Shaping a minibinder for PhnH

A phenylalanine juts from a helix of the target, offering its ring to a binder amid a patch of leucines bordered by charged side chains. The target is PhnH, a subunit of alpha-D-ribose 1-methylphosphonate 5-triphosphate synthase, from Thermodesulfobacteriota. All structures and binding effects described here come from computer prediction, with no laboratory measurement behind them.

Target sequence: MTSQALLHQEEITQHTVFRALLQATSRPGTLQRLPVAPQATPLFSLLDCLLDPEVSFSLAAPDLQLGDAIRQRWGAAECAVEAAGFFIAPQGRSYGQLERLSRGTPEYPDRGATVIYQVESFAPGGLTPLLSGPGIKDRLRVSIHGLDPAELPLLRLVNSEFPLGVDAILLSPGGELLCIPRSTEIGD

Starting binder, 64 residues: MRRLNLEKFKKIMDELRELVEEYKKSSDEEFEEKIRKLYEKFPDLLGSFDLDEFIDFVKELRED

Folding the sequences together gives this model.
Amino acid sequence: MTSQALLHQEEITQHTVFRALLQATSRPGTLQRLPVAPQATPLFSLLDCLLDPEVSFSLAAPDLQLGDAIRQRWGAAECAVEAAGFFIAPQGRSYGQLERLSRGTPEYPDRGATVIYQVESFAPGGLTPLLSGPGIKDRLRVSIHGLDPAELPLLRLVNSEFPLGVDAILLSPGGELLCIPRSTEIGD
Amino acid sequence: MRRLNLEKFKKIMDELRELVEEYKKSSDEEFEEKIRKLYEKFPDLLGSFDLDEFIDFVKELRED
Repeated sequence: MTSQALLHQEEITQHTVFRALLQATSRPGTLQRLPVAPQATPLFSLLDCLLDPEVSFSLAAPDLQLGDAIRQRWGAAECAVEAAGFFIAPQGRSYGQLERLSRGTPEYPDRGATVIYQVESFAPGGLTPLLSGPGIKDRLRVSIHGLDPAELPLLRLVNSEFPLGVDAILLSPGGELLCIPRSTEIGD
Repeated sequence: MRRLNLEKFKKIMDELRELVEEYKKSSDEEFEEKIRKLYEKFPDLLGSFDLDEFIDFVKELRED
């Protein structure tokens, strides 16, 4: 396998992840699937598209191996929750830290944090919030397993003053992707 | 080396949302012209879509 072939494969993978992310964010609540590479996790495929040395990150729970891997691979700076551009919440849980994330400013609302929740699945059942807002025709009920129920009221709260808020990405172990941007209203 | 990062992704998404809202009542011709301008603004990223595919995608967003 040549170096040129390896670089081309990485380019194709990044474009495919970008398309999935664009589609999921544009159509909140719809499912997209990231490509599953034999030696990559869905989380790392997503991080490969989003992280670089200028992006700061925080982990919802201590994980020295993950923190080291992220810093070494993408050069992103690990920081306190309040300063993080990117926040990773394994097991679908922020441990109440969602309120501490940056929501951006009126001048730069896109500088609010982005949260990745690692959830279990999107099969019918579990938490069933009703989504509405840009990119949603009327309303869309979604199913989420493995998200702490407390996270939905927290997302609703931190996103209550659009354009301020945080954008959430939900990711299953199989690479299913569902996005709830800060413009999305979360109902019952 | 990297063509995408979180900041650039969020900028594209914000511009796309604003485009759809601002031109909600515009003619299809005027709307398509703005879609093409957005596509050309981020060729390394949006070029992963075919242009006609991207136009159709954004038109569907406006219909919602």

That phenylalanine is F18, and the binder initially surrounds it with L4, F9, I12 and L46. The binder's first helix also reaches target L50 and the loop around D110, while its third and fourth helices lie along the target helix carrying H15, R19, L22 and S26. Each round alters the best design so far, called the incumbent.

Round 1 makes the changes R17L and F49A. Binder R17, in the first helix, rests against target P134 and F162 near the like charge of R182, and binder F49, in a loop, lies on target R19 and L22. Would the pair make the binder better? Probably not; it looks worse. Neither new side chain keeps a steady contact, the binder shifts, and salt bridges to target D167 and R182 disappear. Lost packing is a plausible cause, though the two changes cannot be judged separately.

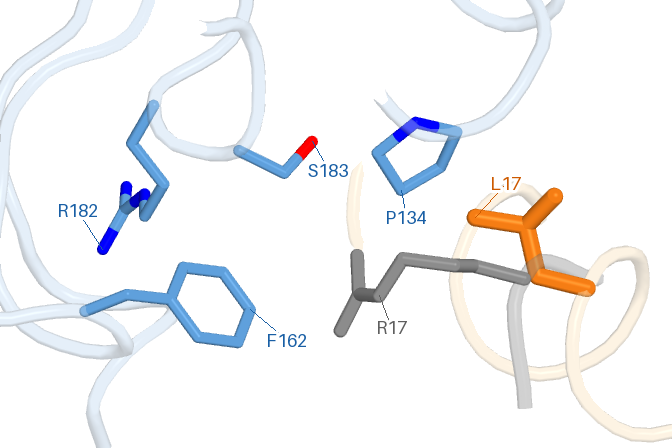
R17L near target P134, F162 and R182, with the old side chain gray, the new one orange and target residues blue. Here and below, any dashes link polar atoms that lie close in one sampled model; some don't hold up in repeat predictions, and the text doesn't count them.

Round 2 combines L4A and K10E. Binder L4, in the opening loop, touches target F18 and C49. Binder K10, in the first helix, hydrogen bonds to the backbone of target D110 and G112 and pairs with D167. Is this variant predicted to improve on the incumbent? No, it is a large step backward. A4 has no lasting contact, E10 sits near the acidic target D110 and D167, and the shifted binder loses its hydrogen bonds to target L50 and D52. Charge repulsion and lost hydrophobic contact may both contribute.

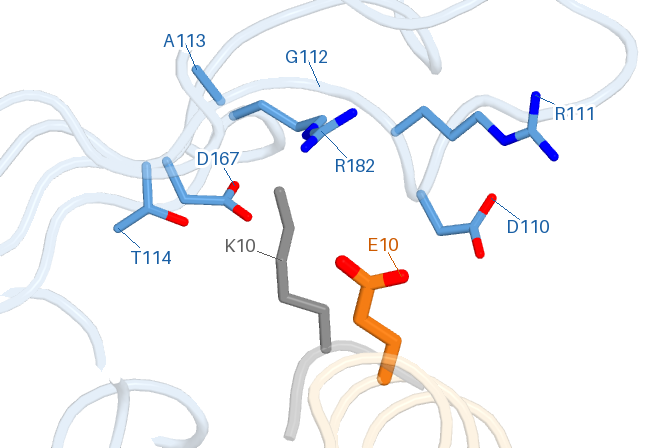
K10E beside target D110, G112, D167 and R182.

Round 3 tries S48A in the third helix, where the serine touches target H15 and its backbone hydrogen bonds to target R19. Does this change tend to improve or spoil binding? It is predicted to improve it, and the variant becomes the incumbent. A48 keeps the backbone bond and nestles against target H15, F18 and R19. A methyl group probably suits this partly aromatic niche better than a hydroxyl. The gain comes even though salt bridges to target D167 and R182 lapse and binder R17 leaves target P134.

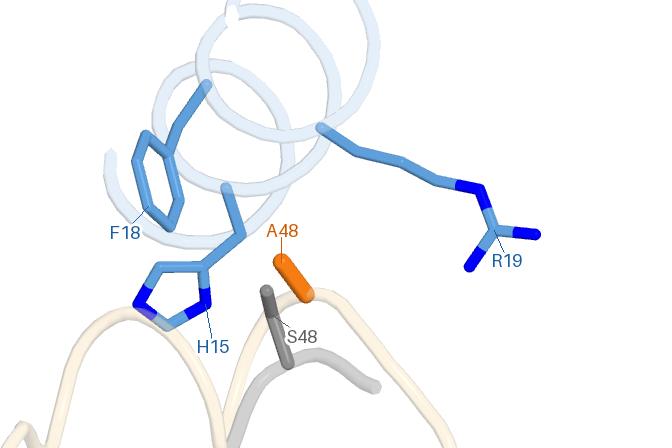
S48A among target H15, F18 and R19.

Round 4 brings F49V, replacing a ring that now covers target R19, L22 and Q23. Is binding impaired? Yes, in the prediction it is. V49 touches only target F18, and binder A48 no longer leans on target R19. A short, branched side chain seems unable to span the surface the ring covers.

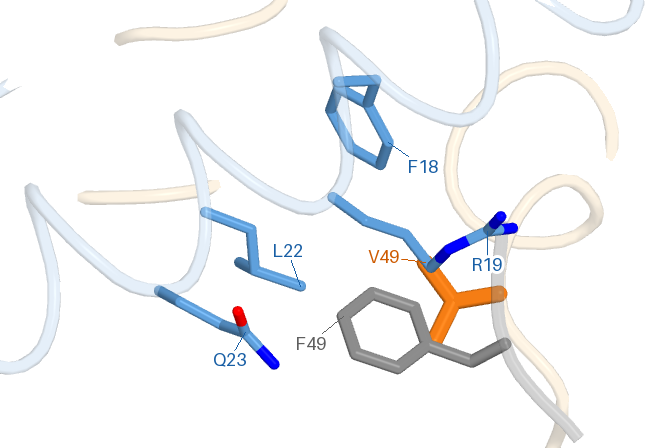
F49V with target F18, R19, L22 and Q23.

Round 5 pairs N5G with L16N. Binder N5, just ahead of the first helix, touches and hydrogen bonds to target D52, while L16, within that helix, only grazes target L22 and S26. Is the pair expected to enhance affinity, reduce it or leave it alone? To reduce it sharply. The binder cannot be placed on the target with confidence, so there are no new contacts to read. Glycine might loosen the loop and asparagine might destabilise the helix, but both ideas are conjecture.

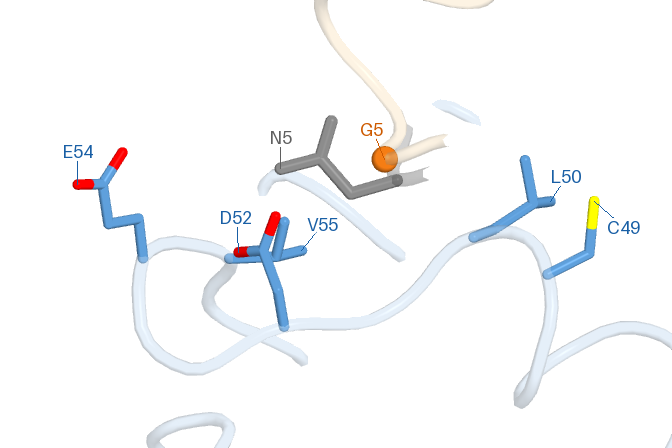
N5G near target L50, D52 and V55.

Round 6 introduces M13V and R17W in the first helix. M13 lies against target L22, T25 and S26, and R17 now has no stable partner. Does the variant weaken or strengthen the modelled association? It strengthens it, and both changes join S48A in the incumbent. V13 touches only target T25, while W17 spreads over target S26, P134 and G135. A broad ring against a proline and glycine loop is an appealing explanation, but the credit belongs to the pair.

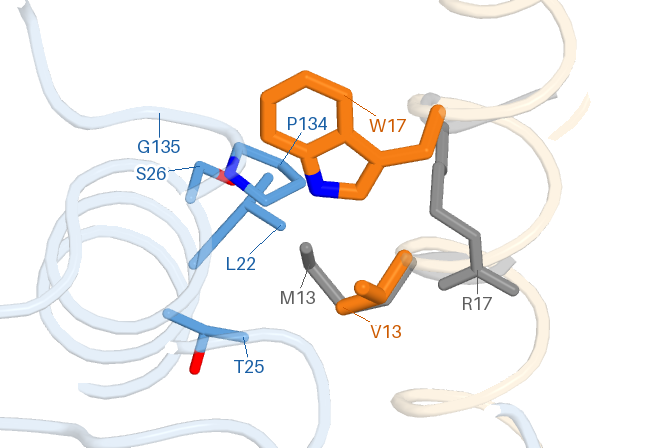
M13V and R17W with target L22, T25, S26, P134 and G135.

Round 7 makes R3K in the opening loop, where the arginine forms a salt bridge with target D48 and hydrogen bonds to its backbone. Would lysine make the binder better? Probably not; it looks unchanged, and the incumbent stays. K3 keeps the salt bridge without the backbone bond, which suggests that this bond adds little.

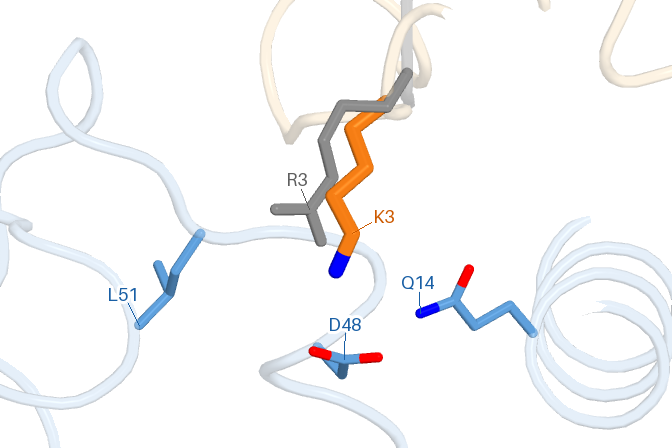
R3K beside target Q14, D48 and L51.

Round 8 tests L45I in the third helix, where the leucine leans on target F18. Is the variant predicted to be an improvement? No, it is a step backward. I45 still touches that ring, but binder I12 parts from it and binder L6 loses its packing against target L50. Isoleucine's different shape may unsettle the fit of the surrounding side chains.

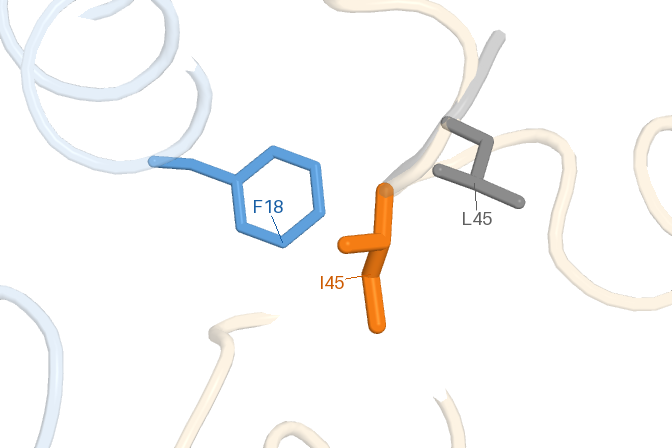
L45I at target F18, with the old binder laid onto the new pose.

Round 9 joins F9H to A48V. Binder F9, in the first helix, sits among target F18, L21, L22, T25 and L50, and binder A48 meets target H15, F18 and R19. Do these changes tend to improve or spoil binding? They are predicted to spoil it badly. V48 keeps the alanine's contacts. H9 gains a hydrogen bond to the backbone of target L22 but leaves L50, and the binder's hydrogen bonds to target L50 and D52 vanish. A polar ring in a greasy pocket could be responsible, as could crowding by valine.

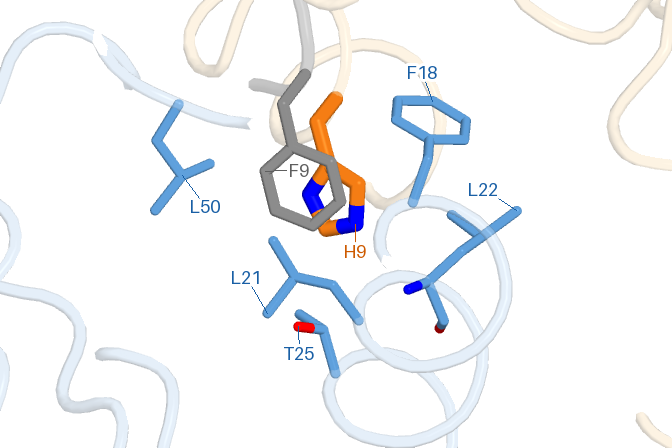
F9H among target F18, L21, L22, T25 and L50.

Round 10 tries L61A in the fourth helix, where the leucine covers target S26 and R27. Is binding impaired? Yes, computed binding suffers. A61 merely brushes target R27, and binder A48 loses touch with target H15. The leucine's bulk likely helps seat this edge of the interface.

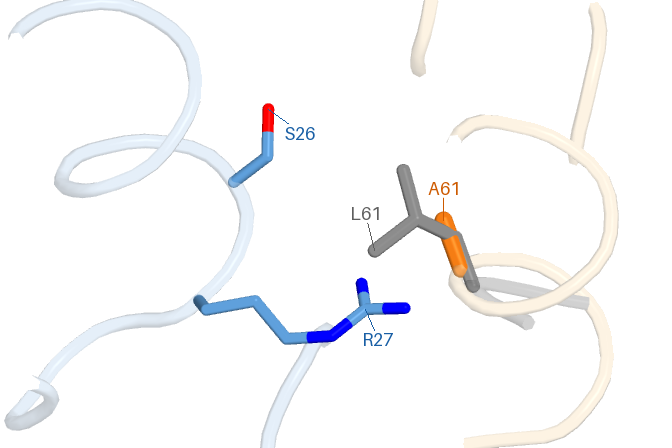
L61A beside target S26 and R27.

Round 11 combines K10R and F49Y. Binder K10 bonds to the backbone of target D110 and G112, close to the positive R182, and binder F49 lies on target R19, L22 and Q23. Is the expected effect on affinity enhancing, reducing or neutral? Neutral, so neither change is kept. R10 adds hydrogen bonds to target A113 and T114 and a salt bridge to D167. Meanwhile Y49 lacks the contact with target Q23, and binder L6 leaves target F86. Gains and losses may cancel, or the added polar contacts may be worth little.

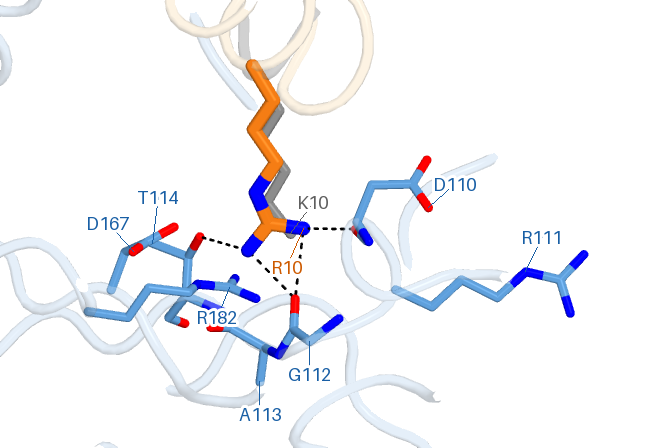
K10R with target D110, G112, A113, T114 and D167.

Round 12 makes D64Q at the binder's C terminus, where the aspartate hydrogen bonds to the backbone of target G135. Does this weaken or strengthen the predicted association? It does neither, and the incumbent stands. Q64 keeps that bond, adds another to the backbone of target I136 and rests on G135 and K137, while binder E60 loses its bond to target R27. Contacts made by a presumably mobile chain end may count for little.

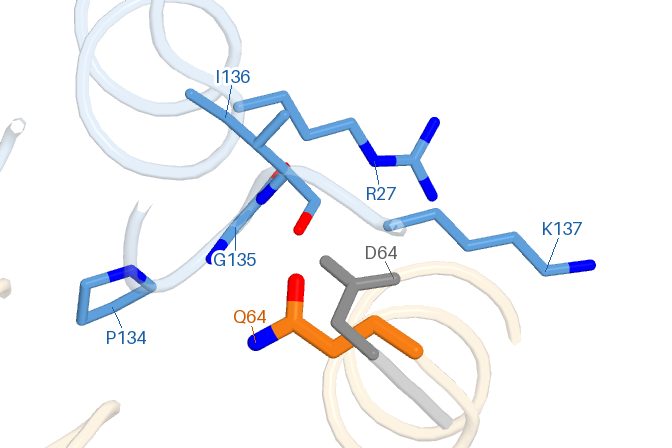
D64Q near target R27, G135, I136 and K137.

Round 13 takes K10E alone, replacing the lysine that bonds to the backbone of target D110 and G112. Would it make the binder better? Probably not; it looks far worse. E10 gains a salt bridge with target R182 but lies near the acidic D110 and D167, and the hydrogen bonds to target L50 and D52 disappear again. This change is thus damaging even without L4A, probably because glutamate faces like charges and cannot donate hydrogen bonds to backbone carbonyls as lysine and arginine can.

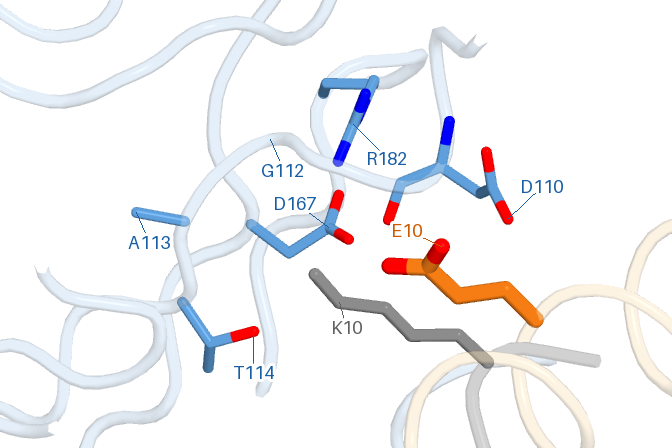
K10E among target D110, G112, D167 and R182.

Round 14 puts R2F in the opening loop, where the arginine has no regular contact with the target. Is the variant predicted to improve on the incumbent? No, the two are roughly equal, and R2 stays. F2 finds no partner either, so this position appears to lie outside the working interface.

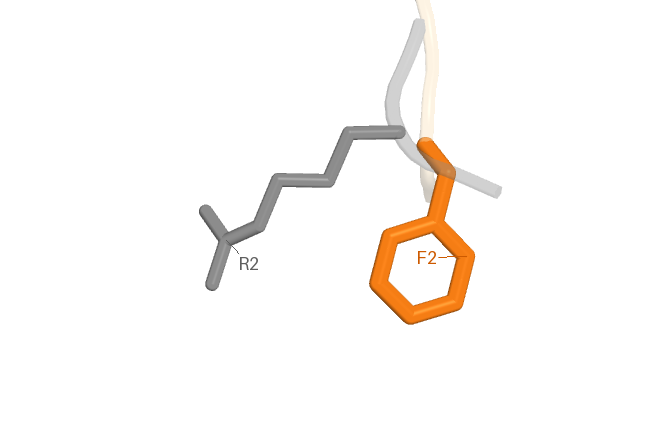
R2F, with no target residue close enough to be drawn.

Round 15 couples L45M with E53T. Binder L45 touches target F18, and binder E53, in the fourth helix, forms a salt bridge with target R19. Does the pair tend to improve or spoil binding? It tends to spoil it, by prediction. M45 still meets target F18, now joined by binder L46 and F49, but T53 has no steady partner and binder A48 stops packing against target R19. The missing salt bridge, the rearrangement around the ring, or both could explain the decline.

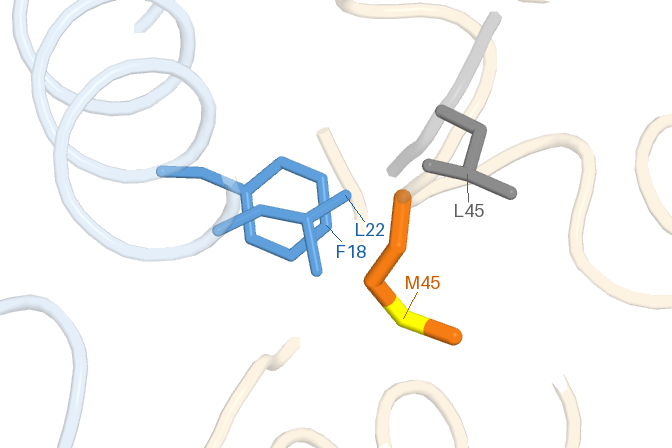
L45M beside target F18 and L22.

Round 16 tests F49Y by itself, at the ring lying across target R19, L22 and Q23. Is binding impaired? No, it is predicted to be preserved, though with no gain to displace the incumbent. Y49 holds target R19 and L22 while giving up Q23. Set beside the alanine and valine variants, this suggests that a large ring matters here and an added hydroxyl is tolerated.

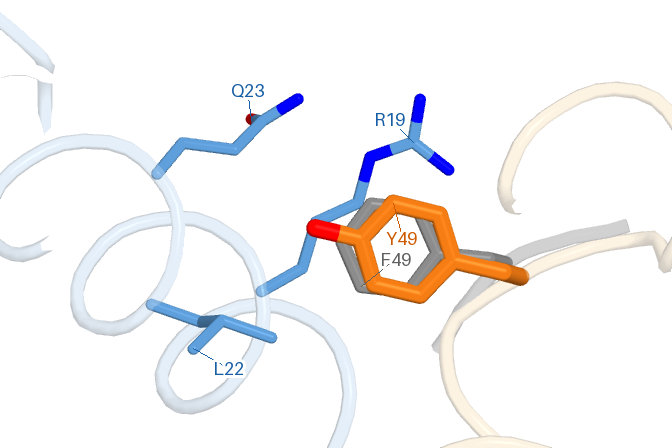
F49Y with target R19, L22 and Q23.

The best design overall is the incumbent from round 6, carrying M13V, R17W and S48A. It is predicted to be far better than the start, and its interface is modelled with confidence.

Final sequence: MRRLNLEKFKKIVDELWELVEEYKKSSDEEFEEKIRKLYEKFPDLLGAFDLDEFIDFVKELRED

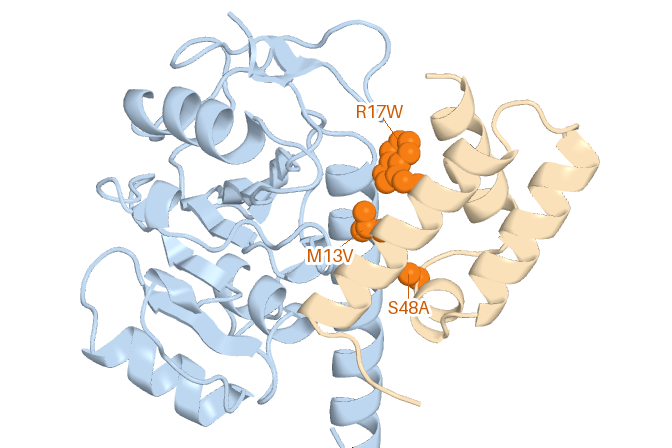
The whole final complex, with the target pale blue, the binder pale orange and the side chains changed by M13V, R17W and S48A as orange spheres.

The predictions favor a binder that closely covers target F18 and the nearby leucines with hydrophobic side chains, here L4, L6, F9, I12 and L45. Shape appears to matter, since leucine does better than isoleucine at binder position 45. They also favor alanine over serine at binder position 48, an aromatic ring at 49 over target R19 and L22, and leucine over alanine at 61. Binder V13 and W17 are favored as a pair, with the tryptophan against target P134 and G135.

Around that core, the predictions favor a positive hydrogen bond donor at binder position 10, facing the backbone of target D110 and G112. The hydrogen bonds from binder N5 to target D52 and from the backbone of binder L6 to target L50 look worth keeping, as does the salt bridge from binder E53 to target R19, though no change tests them in isolation. The changes tried at binder positions 2, 3 and 64 make little difference. The clearest things to avoid are an acid at position 10 and small side chains at 49 or 61, with a polar residue at 9 suspect on less direct evidence.